Scientist: The target is an Hpt domain-containing protein from Clostridia: MKENLVKLQNWGCDVEGALPRLINDEDFLLECIEQVSGDPAFEALGECLEKKDTEGAFEAAHSLKGIIANTGITPLFDIIVKIVEPLRLGEADGLEAYYKELLEKRSELQKVLGE

The starting nanobody, numbered sequentially along its chain, is: QVQLVESGGGPVEAGGSLRLSCAASGRIFDRYGLAWFRQAPGKEREFLSVLRWGSDSTSIADSVKGRFTMSRDPAKITVYLQMNGLKPEDTAVYYCAAGRLFSFSPDPDLNLNLDWGQGTQVTVSS

The predicted pose of the binder on its target:
């Protein structure tokens, strides 16, 4: 296993589960994880939450949940589900703390990818 | 949206070779890939290969590794699938697709939000 994927696995990514979904290609999986870490839906989610646009926030969060799950990024998945489920019910209040936690975890991921 | 046109299919004898082309038009982002799939009669669509546009790197499905290679024309928005050692079981419609990298999966249920070409028929006789 490539050194960068070992670091991601140690950080909490489900590398073994994600590889079959992404052609069993370690370089391809790594590139997909890099693309997820910079996805514009992270910022779109924050903007929608700030504007109280519950429908837009759900769409952004649901999109993030899907691509996070497919690439095996469990530390982000554990947070995004706490955001998606209230939004599915039309409830946007109290999600700012989870959103902040999500961005902090994304920053951790970006450091693992850059080191 | 990317428009894709495949060409180069046709009949070929077992053991032979073909080179498929996919000409892309429209906007291609560096984070996109261009990919080849195929669909044999009565089977689900099968992922074959992807070229990652920004990194210019390719990934090949294990089922065709060693026989098929993917490349691009550096002067055009065109990708190729070189198919060698063709077998009757390679008979299928071959499709080109474009989109974000995480949409290229062996699981066809995960191939969402891709732009598809019309397909080109490859028929391998025994």
């Amino acid at each position: 296993m490539k050194e960068n994927l070992v670091k991601l696995q140690n950080w909490g990514c489900d590398v073994e589960g994600a590889l079959p979904r992404l052609i069993n290609d370690e370089d391809f999986l790594l590139e997909c994880i890099e693309q997820v870490s910079g996805d514009p839906a992270f910022e779109a989610l924050g903007e929608c939450l700030e504007k109280k646009d519950t429908e837009g926030a759900f769409e952004a969060a649901h999109s993030l949940k899907g691509i996070i799950a497919n690439t095996g990024i469990t530390p982000l998945f554990d947070i995004i589900v706490k955001i998606v489920e209230p939004l599915r019910l039309g409830e946007a209040d109290g999600l700012e703390a989870y959103y902040k936690e999500l961005l902090e975890k994304r920053s951790e991921l970006q450091k693992v990818l850059g080191e | 949206q990317v428009q894709l046109v495949e060409s180069g299919g046709g009949p070929v004898e077992a053991g032979g070779s073909l080179r498929l082309s996919c000409a892309a038009s429209g906007r291609i982002f560096d984070r996109y890939g261009l990919a080849w799939f195929r669909q044999a009669p009565g089977k689900e669509r099968e992922f074959l290969s992807v070229l990652r546009w920004g990194s210019d790197s390719t990934s090949i499905a294990d089922s065709v590794k060693g026989r098929f290679t993917m490349s691009r024309d550096p002067a055009k928005i065109t990708v190729y699938l070189q198919m060698n050692g063709l077998k009757p079981e390679d008979t299928a419609v071959y499709y080109c697709a474009a989109g974000r990298l995480f949409s290229f999966s062996p699981d066809p249920d995960l191939n969402l939000n891709l732009d598809w070409g019309q397909g080109t028929q490859v028929t391998v006789s025994s």

Colleague: All structures and effects here are computed predictions of the binding interface, not measurements.

Scientist: What does L101A/F104V do in the binder's CDR3?

Colleague: Predicted affinity falls sharply. L101 rests against the target's F28 and Q35, while F104 only grazes its R21, L22 and F28. With both shortened, no reliable binding pose emerges. Lost hydrophobic cover is a plausible cause, though neither substitution is isolated.

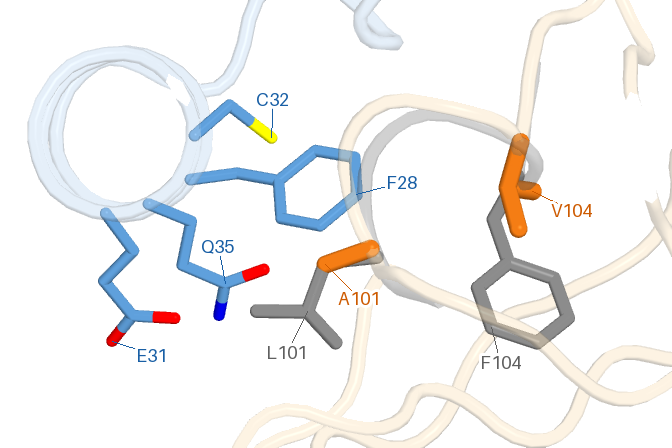
L101A/F104V near target F28, E31 and Q35, with old side chains gray, new ones orange and target residues blue. Throughout, dashed lines are the polar contacts of just the one model drawn; the text counts only contacts that most of the models share.

Scientist: And R52N, in CDR2?

Colleague: It is expected to hurt. Arginine lies against target F28 and forms a salt bridge with target E31. Asparagine manages only a hydrogen bond to E31, suggesting that length and positive charge matter here.

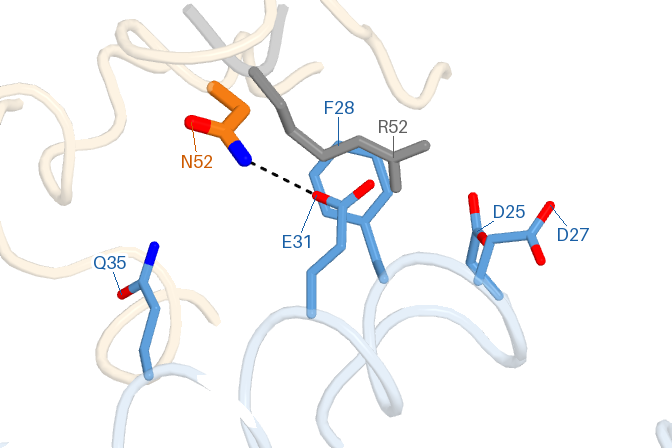
R52N near target D25, F28 and E31.

Scientist: What about S103G in CDR3?

Colleague: Predicted affinity increases, so this becomes the parent sequence. Neither residue touches the target consistently, but binder L112 gains contact with target G66. Glycine may let the loop settle differently, though local contacts don't explain the gain.

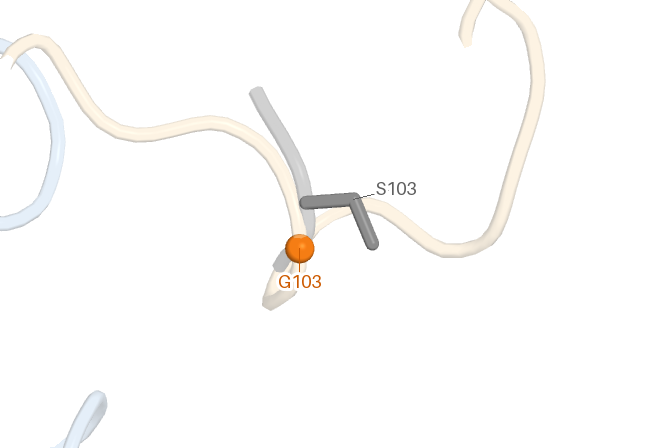
S103G, with no target residue near enough to draw.

Scientist: How does S59V/F102V fare, spanning CDR2 and CDR3?

Colleague: It is a much poorer predicted binder. Valine 59 trades a hydrogen bond to target D25 for packing against I23, D25 and F28. F102 touches target C32, Q35, V36 and I67, and its backbone bonds to N70; valine retains only I67. Binder R52 and F104 also lose target F28, and L101 loses its backbone bond to Q35, so the disruption appears to spread.

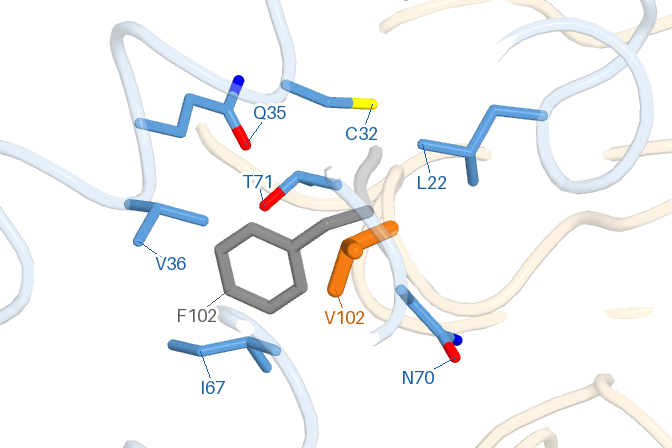
F102V near target C32, V36, I67 and N70.

Scientist: What happens with L101R/F102L?

Colleague: The predicted effect is strongly negative, with no dependable pose. In the parent sequence, these neighbors cover target F28, E31, C32, Q35, V36 and I67. Arginine may sit badly against that partly hydrophobic surface, but leucine's share can't be separated out.

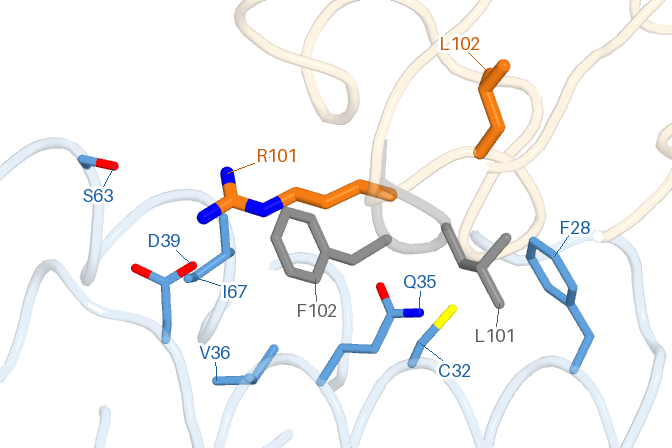
L101R/F102L laid onto the parent's pose, near target F28, Q35 and I67.

Scientist: And L110W, further along CDR3?

Colleague: Predicted affinity is lower. Leucine lies against target R21, and its backbone hydrogen-bonds to N70. Tryptophan touches R21, A69 and N70 but loses that bond, while binder F104 leaves target F28. The large ring may nudge the loop out of position.

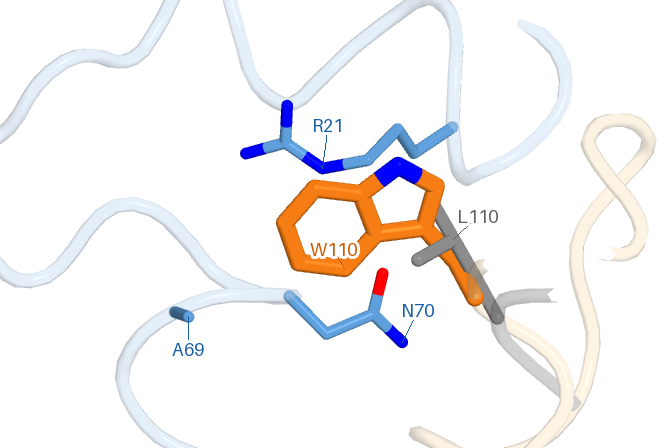
L110W near target R21, A69 and N70.

Scientist: What is the prediction for R52H/F102Y?

Colleague: It is expected to hurt considerably. Tyrosine keeps phenylalanine's contacts and adds a hydrogen bond to target D39. Histidine, however, gives up arginine's salt bridges to target D25 and E31 and its packing on F28, which binder F104 also loses. Position 52 is a likely contributor, given R52N.

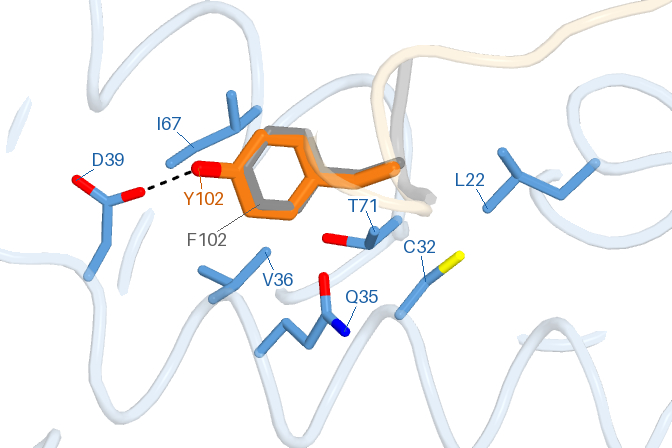
F102Y near target Q35, V36, D39 and I67.

Scientist: How about F102W/L112V, both in CDR3?

Colleague: Predicted affinity decreases steeply. Tryptophan preserves phenylalanine's contacts, and valine shifts from leucine's target partners G66, I67 and N70 to S63, G66 and I67. Binder R31 even gains packing against target Q35. These contacts don't account for so large a drop.

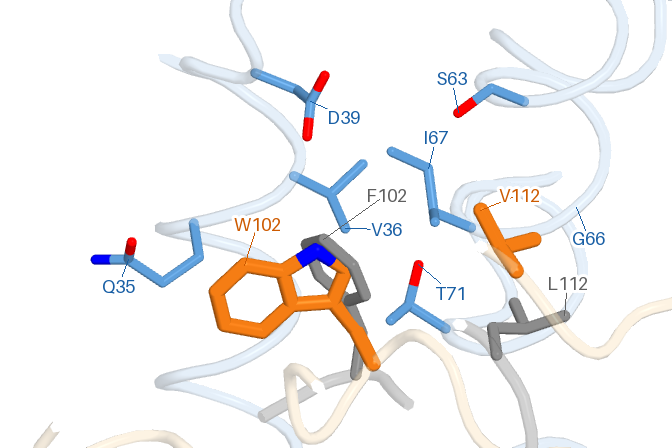
F102W/L112V near target Q35, V36, S63, G66 and I67.

Scientist: What about S55W/L110D?

Colleague: This mutant is a far poorer predicted binder, and its placement on the target is uncertain. S55 in CDR2 has no lasting contact to lose, whereas L110 engages target R21 and N70. Aspartate might seem a natural partner for R21, but it removes nonpolar packing. Either that or the added tryptophan could be responsible.

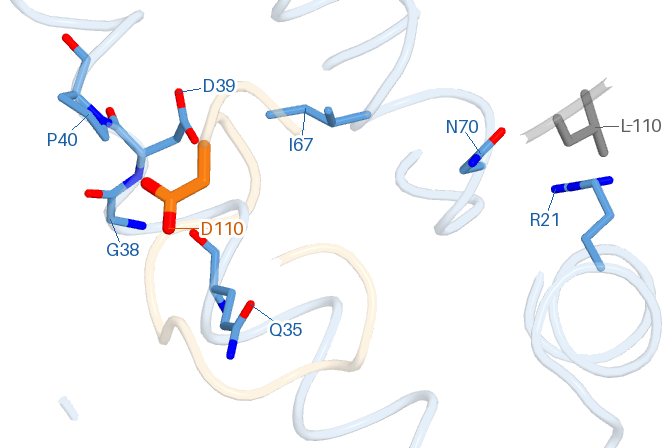
L110D laid onto the parent's pose, near target R21 and N70.

Scientist: And R100L/L112I in CDR3?

Colleague: Predicted affinity is much lower. R100 forms a salt bridge with target D39 and hydrogen bonds with Q35; leucine, which can do neither through its side chain, merely brushes Q35. Isoleucine 112 loses leucine's hold on target G66, I67 and N70, perhaps because it branches closer to the backbone.

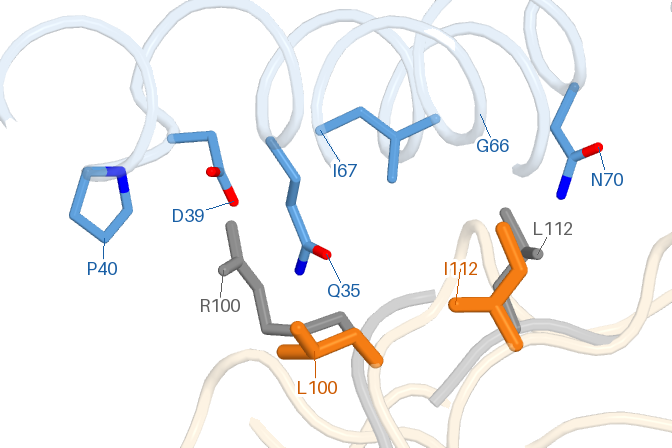
R100L/L112I near target Q35, D39, G66 and I67.

Scientist: What does R52F/L112H do?

Colleague: The predicted effect is heavily negative, and no convincing pose remains. Phenylalanine cannot replace arginine's salt bridges to target D25 and E31, and histidine brings polarity where leucine meets target G66 and I67. Either could contribute.

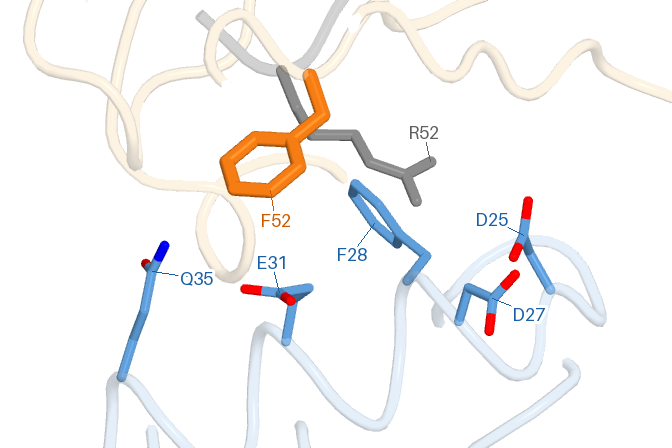
R52F near target D25, F28 and E31.

Scientist: How does F102G/N113Q in CDR3 fare?

Colleague: Predicted affinity rises greatly, making this the parent sequence. Glycine gives up the ring's packing but keeps the backbone bond to target N70. Glutamine settles against target S63, which asparagine scarcely reaches. Binder R100 gains a hydrogen bond to S63, and binder R31 and F47 meet target Q35 and L22, respectively, although F104 loses F28. Removing the ring may let the loop reseat, but the longer glutamine could also be responsible.

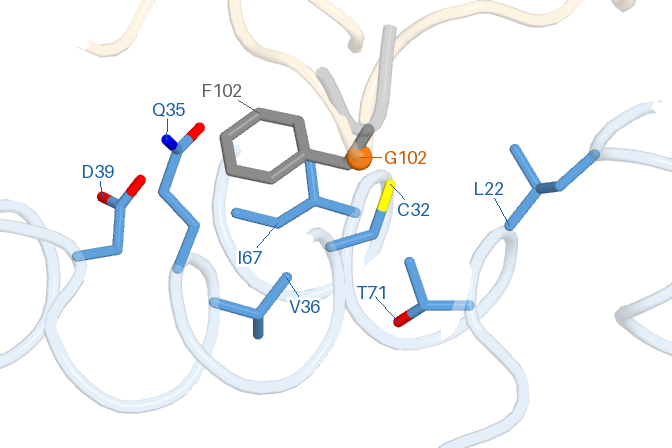
F102G near target C32, Q35, V36 and I67.

Scientist: And R52H/L101Q?

Colleague: It is expected to hurt badly. Histidine touches target Q35 and hydrogen-bonds to E31, but the salt bridge is gone. Glutamine retains only target F28, losing leucine's packing against E31 and Q35 and its backbone bond to Q35. This fits the earlier losses at both positions.

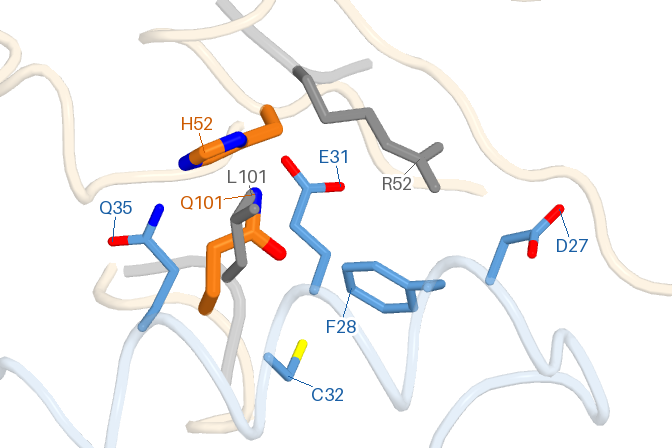
R52H/L101Q near target F28, E31 and Q35.

Scientist: What happens with G103N/P106N in CDR3?

Colleague: It is a better predicted binder and becomes the parent sequence. Position 103 only skims target I67 and N70 either way. P106 has no persistent contact in the previous parent, whereas asparagine hydrogen-bonds to the backbone of target P20, packs against R21 and bonds with it backbone to backbone. Proline lacks a backbone NH to donate, so position 106 is the likelier source, though it isn't isolated. Binder F104 regains target F28 and D107 meets R21, while the R31 and F47 contacts just gained and L101's backbone bond disappear.

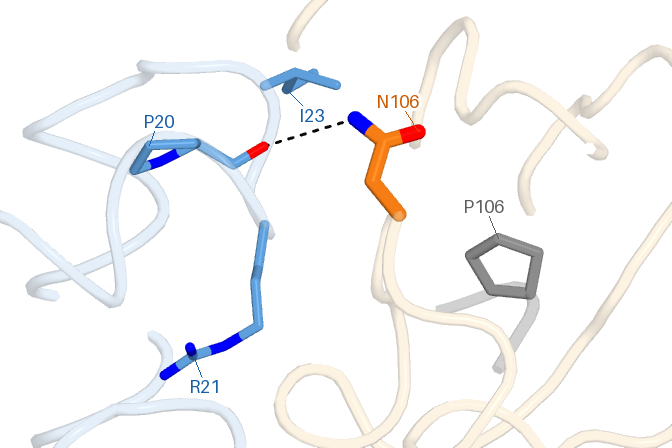
P106N near target P20, R21 and I23, with the old binder laid onto the new pose.

Scientist: And R100K/L110F?

Colleague: Predicted affinity is essentially unchanged, so the parent sequence stays. Lysine keeps the salt bridge to target D39 and a hydrogen bond to S63, but loses I67 and the bond to S63's backbone. Phenylalanine adds target G66 and A69 to leucine's R21 and N70, and binder Q113 gains a hydrogen bond to S63. Gains and losses may cancel.

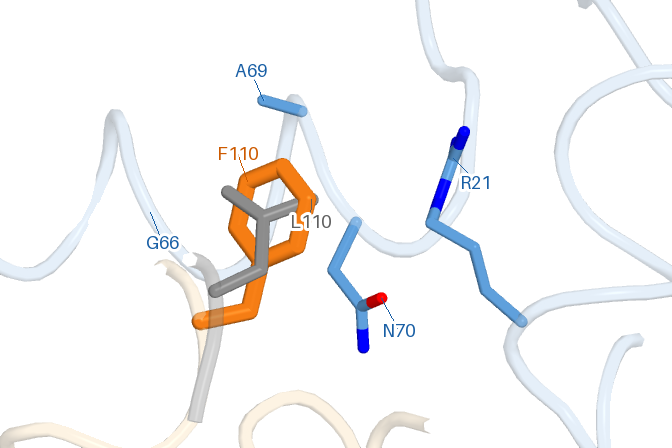
L110F near target R21, G66, A69 and N70.

Scientist: Which design is best overall?

Colleague: The one carrying F102G/S103N/P106N/N113Q, a far better predicted binder than the start, with a confidently modelled interface: QVQLVESGGGPVEAGGSLRLSCAASGRIFDRYGLAWFRQAPGKEREFLSVLRWGSDSTSIADSVKGRFTMSRDPAKITVYLQMNGLKPEDTAVYYCAAGRLGNFSNDPDLNLQLDWGQGTQVTVSS

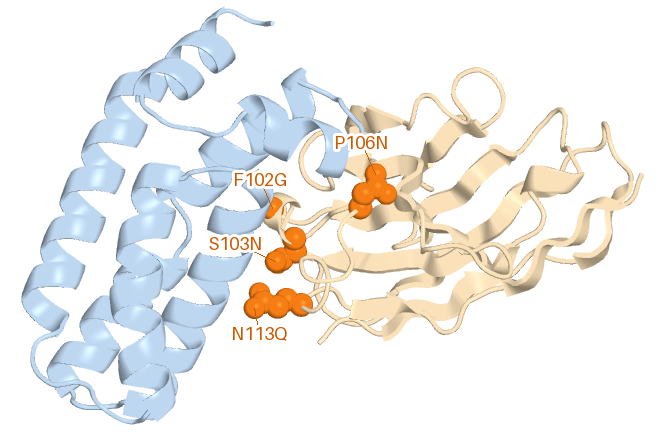
The final complex, with the target pale blue, the binder pale orange and side chains that differ from the start as orange spheres.

Scientist: So what does this target want from a binder?

Colleague: The predictions favor positive charges facing its acidic residues: arginine at binder 52 for target E31, and arginine or possibly lysine at 100 for D39, which binder R31 also reaches. Binder S59 supplies a hydrogen bond to target D25. Target F28 is covered by the binder's hydrophobic F47, V50, L101 and F104, and target R21 and N70 suit leucine, or perhaps phenylalanine, at 110.

They also favor a CDR3 that makes backbone hydrogen bonds: glycine at 102 facing target N70, and asparagine at 106 facing P20 and R21. These arrive alongside glutamine at 113 and asparagine at 103, respectively, so the credit is shared.

The predictions argue against removing the charge at 52 or putting tryptophan at 110. Paired substitutions also caution against losing the charge at 100, replacing leucine at 101 or 112, and enlarging the ring at 102, even when its contacts survive.